Biochemist: The target is the bacillithiol system protein YtxJ from Neolewinella agarilytica.

Target sequence: MNWHHITSVNDIETIIDRSRVVPCLILKHSTRCPISSMAKNRLEMSWDINEEELDTYFLDLIRYRDVSNQIAATFGVQHESPQAILIKDGQAIYDASHLNIRIDDLRLAQSQDT

Starting minibinder: NFARRLRRQFRTFRDAVRFMRRFVRRWLRSGGRYARRARASLEDARLLYLALRAFERSGIPDDDEDVESALLSTFATLFGPAFD

Modelled complex:
């Protein structure tokens, strides 16, 4: 899997536009938080979703706090860390935090889009 | 909220982390029998244990909101039911 890095608030609009083509996963990650590192590692080790079916975006919370706040405001999802947010058609259709970030739940959310 | 109650029992967040680490270790050593109401899998408990140990050995400030929230919320989710 390939992480696209979010580094500005302008990237949020790019993600919104892209989410109309394929679902976009945003992972909020703190390099100072051991839970974040483990959640990312678990996701990477279990990842089996084809790259053309879902795009993945990584946000460094320590460096880009302002972008993290804008994501919470734009998609209406209360900030947590680590946090995975699945975006489709410009809207958050699923979120999970901490050890609840699991690939099986992502697949289920992706398939139940109504 | 259990996470807030737990945090208030200790003078520092690092003291709360030390308590949580000892609790999780005891639970792991017992194969989960120590607190049967816990909603932890063995894998999740091991991951939390390692995270708590890593925090204890780090220079991360006690008042890092993201780290504090992550560790407390994770512990409360996995082990809060054991304290009801």
């Amino acid at each position: 899997m390939n992480w696209h890095h979010i580094t500005s608030v302008n990237d949020i609009e790019t993600i919104i536009d892209r989410s109309r083509v394929v679902p976009c996963l945003i992972l909020k990650h703190s390099t100072r938080c051991p839970i974040s590192s483990m959640a990312k590692n678990r996701l990477e080790m279990s990842w089996d979703i084809n790259e053309e079916e879902l795009d993945t975006y990584f946000l460094d919370l320590i460096r880009y706090r302002d972008v993290s706040n804008q994501i919470a405001a734009t998609f209406g999802v209360q900030h947590e860390s680590p946090q995975a947010i699945l975006i489709k058609d410009g809207q958050a259709i699923y979120d999970a935090s901490h050890l609840n970030i699991r690939i099986d739940d992502l697949r289920l959310a992706q398939s139940q889009d109504t | 909220n259990f996470a807030r109650r737990l945090r208030r029992q200790f003078r520092t967040f690092r003291d709360a982390v030390r308590f949580m680490r000892r609790f999780v270790r005891r639970w792991l050593r017992s194969g989960g029998r120590y607190a049967r109401r816990a909603r932890a899998s063995l894998e999740d408990a091991r991951l939390l244990y390692l995270a708590l140990r890593a925090f204890e050995r780090s220079g991360i400030p006690d008042d890092d909101e993201d780290v504090e929230s992550a560790l407390l919320s994770t512990f409360a989710t996995l082990f809060g039911p054991a304290f009801d």

Structural biologist: All the structures and binding changes here are computed predictions, not experimental observations.

Biochemist: Binder D66, in helix 4, forms a salt bridge with target R65, hydrogen-bonds to H79 and rests against S81. Is the D66I mutant predicted to bind more strongly?

Structural biologist: No, it is predicted to bind far more weakly, and it has no reliable docked position. Isoleucine offers neither charge nor side-chain hydrogen bonds, which this polar patch probably needs. The starting design remains our template.

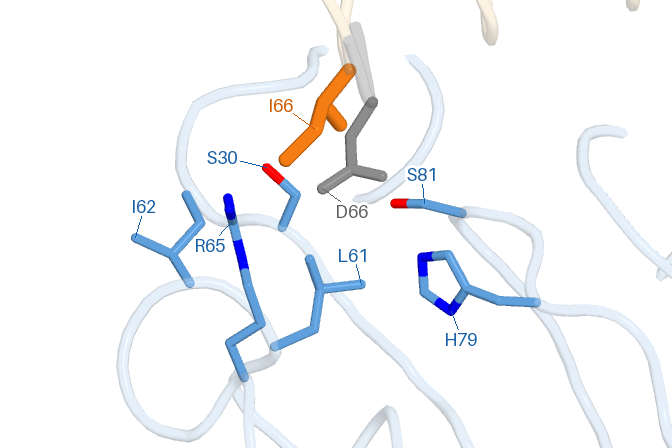
D66I is shown near target R65, H79 and S81, with the old side chain gray, the new one orange and target residues blue. Dashes in these pictures mark polar contacts in a single prediction; only those that persist from model to model count as bonds in the text.

Biochemist: Next door, binder V67 lies against target R32 and C33. What would you expect from V67D?

Structural biologist: Expect weaker binding. The aspartate only grazes target C33. Despite the nearby arginine, this spot seems to suit a nonpolar side chain better than a charge.

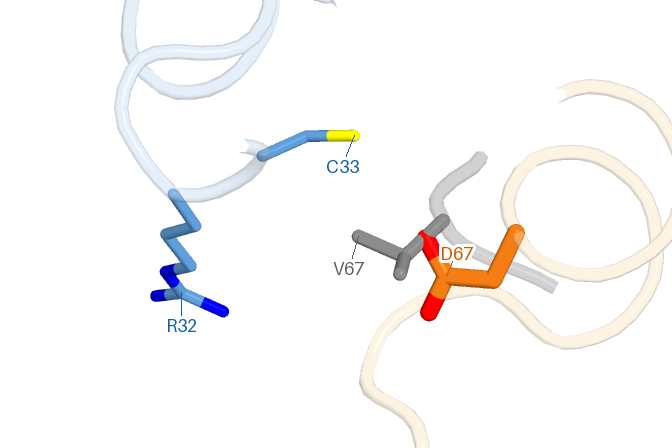
V67D is shown with target R32 and C33.

Biochemist: Binder S73, in helix 4, just brushes target H98. Would S73A be preferred over the template?

Structural biologist: No, the template is predicted to bind far better. The mutant cannot be placed on the target with confidence. The hydroxyl may matter, but so faint a contact doesn't explain so large a loss.

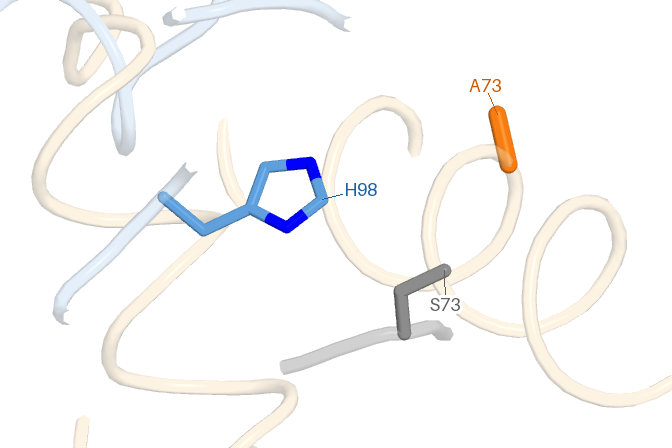
S73A is shown near target H98, with the mutant laid onto the template's pose.

Biochemist: Binder L71, also in helix 4, touches target I35. If I introduce L71V, does predicted binding go down?

Structural biologist: No, it holds about steady in the model. Valine still reaches target I35, apparently preserving enough hydrophobic contact. With no gain, the template keeps leucine.

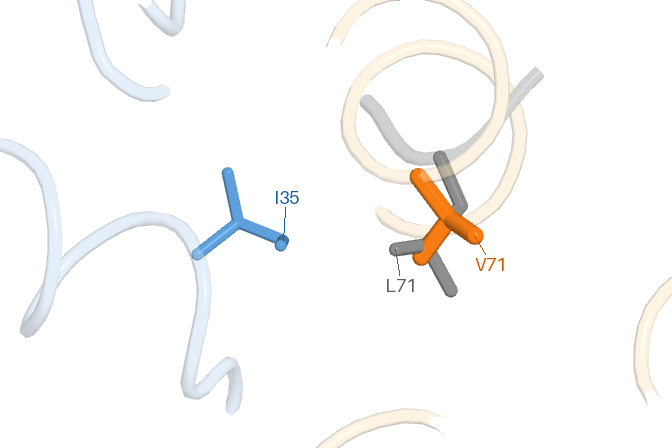
L71V is shown beside target I35.

Biochemist: D64, in a binder loop, makes a salt bridge with target R32. If we make D64F, do we lose affinity?

Structural biologist: No, predicted affinity is roughly kept. Phenylalanine finds no lasting target contact, so the bridge looks dispensable in this mutant. The template stays as it is.

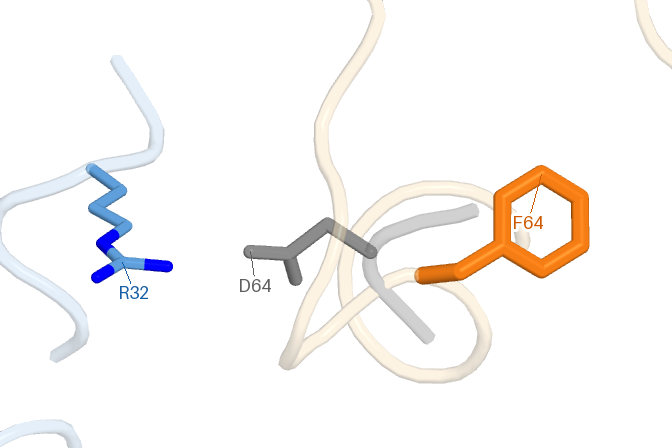
D64F is shown with target R32.

Biochemist: In helix 3, binder D44 forms a salt bridge with target R42 and touches L99. Does D44E give the target a stronger partner?

Structural biologist: No, a weaker one, by prediction. Glutamate hardly meets target R42 and loses the L99 contact. The charge is unchanged, so the extra methylene probably puts the carboxylate out of position.

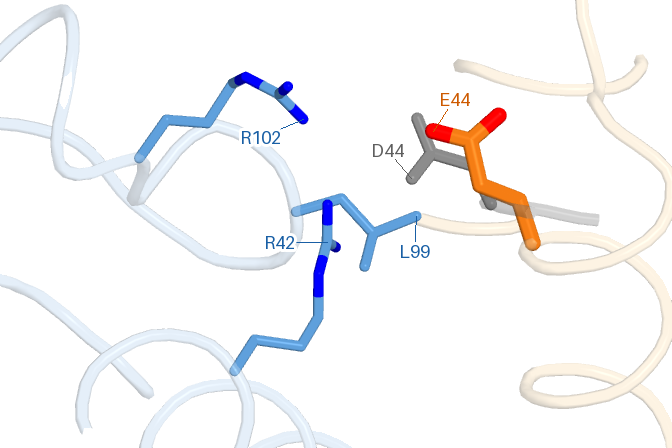
D44E is shown among target R42, L99 and R102.

Biochemist: Binder T74, in helix 4, sits against target L99. Is T74V predicted to bind more strongly?

Structural biologist: Yes, it appears stronger in the model. Valine contacts both H98 and L99 of the target, and binder E43 gains a salt bridge with target R42. Trading a hydroxyl for a methyl likely suits the nonpolar leucine. T74V joins the template.

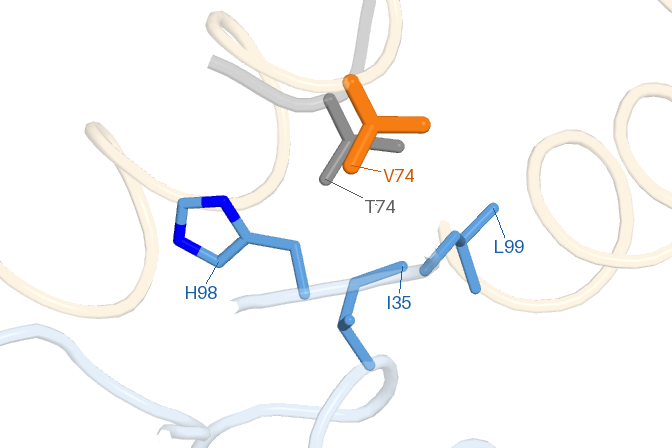
T74V is shown with target I35, H98 and L99.

Biochemist: Binder F55, in helix 3, only skims target P34. What would you expect from F55L?

Structural biologist: Expect much weaker binding. Leucine does settle against target P34, binder S73 hydrogen-bonds to target H98, and binder V74 and L78 reach target I35 and L99, respectively. But binder E43 loses its bridge, and binder A51 loses target I35 and M38. Perhaps the aromatic ring supports the arrangement of the binder's helices.

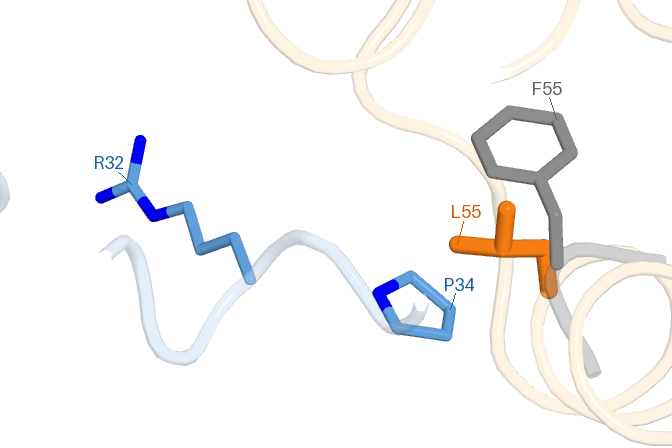
F55L is shown near target R32 and P34.

Biochemist: Its neighbor, binder A54, rests on target P34. Would A54G be preferred over the template?

Structural biologist: No, the template is predicted to bind better. Glycine makes no stable target contact. Binder V74 and L78 again pick up target I35 and L99, but the binder's E43 bridge goes, as does its A51 contact with target M38. The methyl probably helps both by touching the proline and by steadying the helix.

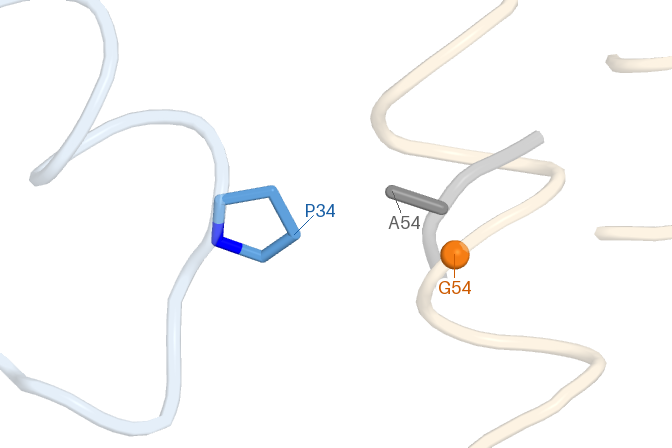
A54G is shown beside target P34.

Biochemist: Binder A51, in helix 3, nestles among target P34, I35 and M38. If I introduce A51V, does predicted binding go down?

Structural biologist: Yes, it drops sharply in the model, and no trustworthy bound arrangement emerges. The space is probably too tight for a branched side chain.

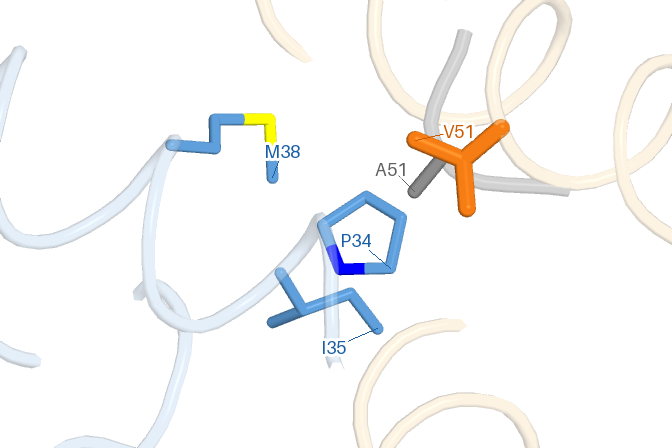
A51V is shown among target P34, I35 and M38.

Biochemist: Back to binder V67, against target R32 and C33. If we make V67F, do we lose affinity?

Structural biologist: Yes, predicted affinity falls. The ring keeps both contacts and adds target P34, and binder L78 reaches target L99, but binder A51 loses target M38. The bulk may shift the neighboring packing. Together with V67D, this suggests a preference for something compact and nonpolar.

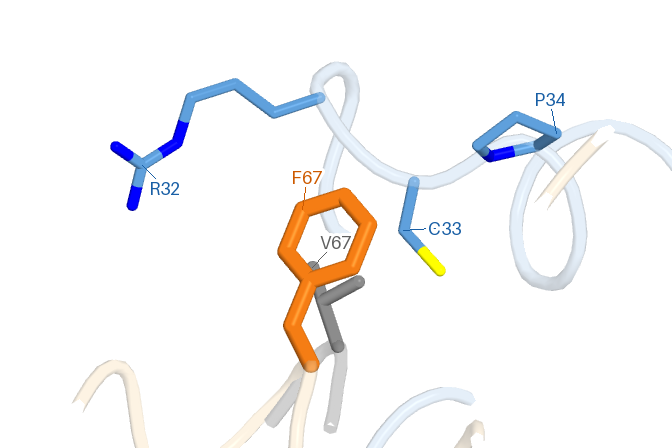
V67F is shown with target R32, C33 and P34.

Biochemist: Binder L71 still touches target I35. Does L71F give the target a stronger partner than the template?

Structural biologist: Yes, a stronger one is predicted. Phenylalanine spans target P34 and I35, while binder V74 gains contact with that isoleucine and binder A70 loses it. Valine here made little difference, so the benefit plausibly comes from the ring covering more hydrophobic surface. The template now carries L71F and T74V.

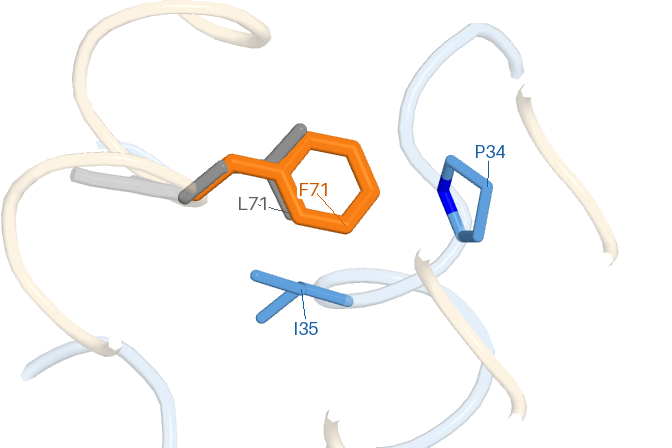
L71F is shown beside target P34 and I35.

Biochemist: Binder D64 pairs with target R32 in this template too. Is D64S predicted to bind more strongly?

Structural biologist: No, it is predicted to bind far more weakly. Serine holds no steady contact, although binder L47 gains one with target M38. The lost bridge alone can't explain this, since D64F also lost it and fared about as well as its template. The templates differ, but the contacts leave the cause open.

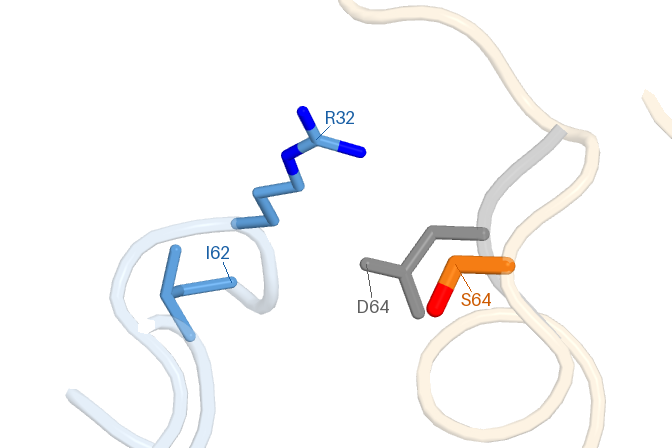
D64S is shown near target R32 and I62.

Biochemist: Binder T77, in helix 4, has no consistent contact with the target. What would you expect from T77R?

Structural biologist: Expect stronger binding. Arginine lies against target N100, its length probably letting it reach a polar residue that threonine cannot. T77R is carried into the template.

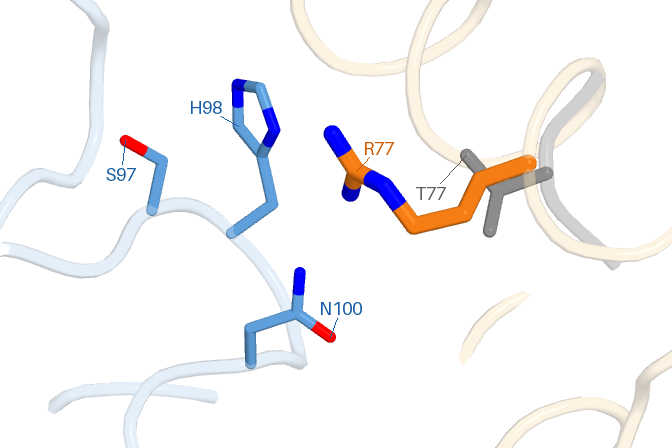
T77R is shown with target S97, H98 and N100.

Biochemist: Return to binder D66, with its target partners R65, H79 and S81. Would D66K be preferred over the template?

Structural biologist: No, the template is predicted to bind far better, and the mutant finds no convincing position on the target. Target R65 may repel lysine, but uncharged isoleucine also fared badly, so losing the carboxylate is the likely common cause.

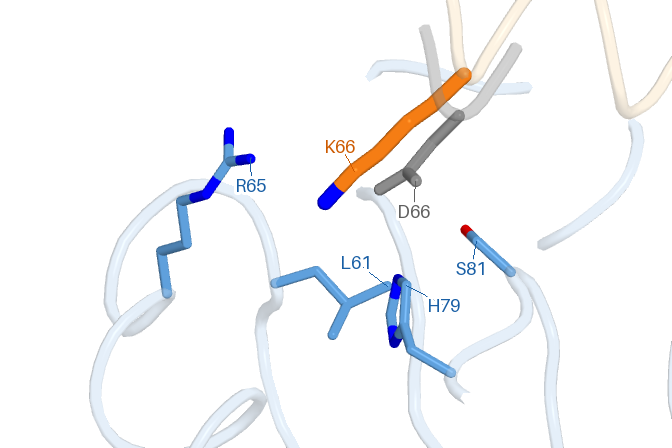
D66K is shown near target R65, H79 and S81.

Biochemist: Binder R77 now leans on target N100. If I introduce R77H, does predicted binding go down?

Structural biologist: Yes, it drops in the model. Histidine scarcely reaches target N100. Like threonine, it is probably too short, though the loss of positive charge could also matter. The template keeps arginine.

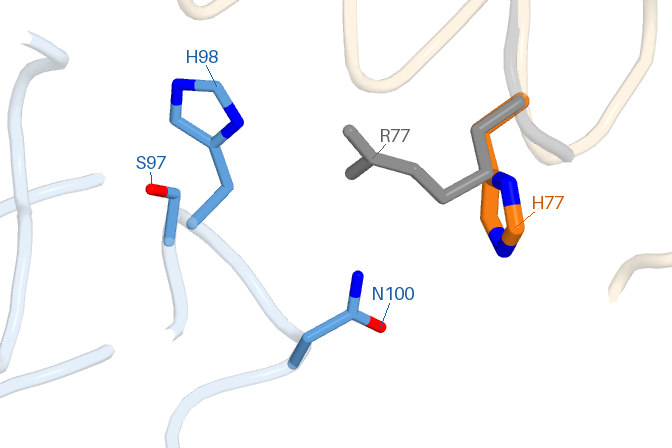
R77H is shown with target S97, H98 and N100.

Biochemist: Which design comes out best overall?

Structural biologist: The one carrying L71F, T74V and T77R. It is predicted to bind far better than the starting design, and its interface is modelled with confidence.

Final sequence: NFARRLRRQFRTFRDAVRFMRRFVRRWLRSGGRYARRARASLEDARLLYLALRAFERSGIPDDDEDVESAFLSVFARLFGPAFD

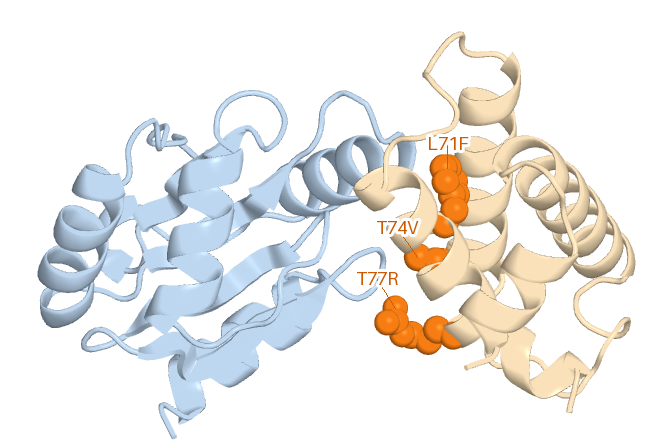
The whole final complex is shown with the target pale blue, the binder pale orange and the side chains that differ from the start as orange spheres.

Biochemist: So what does this target want from a binder?

Structural biologist: The predictions favor a closely fitted nonpolar center. Around target P34, I35 and M38, that means alanines at binder positions 51 and 54 and an aromatic ring at 71. Valine suits binder position 67, against target R32 and C33, and position 74, against target H98 and L99. Binder L47 adds packing against target R42 and L99, as binder I60 does against target R32, though neither is varied here.

Around that center, they favor acidic side chains facing the target's arginines. Binder D66 pairs with target R65 and hydrogen-bonds to H79, while binder E43 and D44 pair with target R42 and R102. Binder D64 pairs with target R32, with mixed evidence on how much that bridge matters. A long arginine at binder position 77 extends the interface to target N100.

On the binder, the predictions argue against removing the acid at 66, lengthening it at 44, enlarging 51, putting glycine at 54, placing an acid or a large ring at 67, or using serine at 64 or a shorter residue at 77. They also favor keeping binder F55 and S73, even though both make only glancing contact with the target.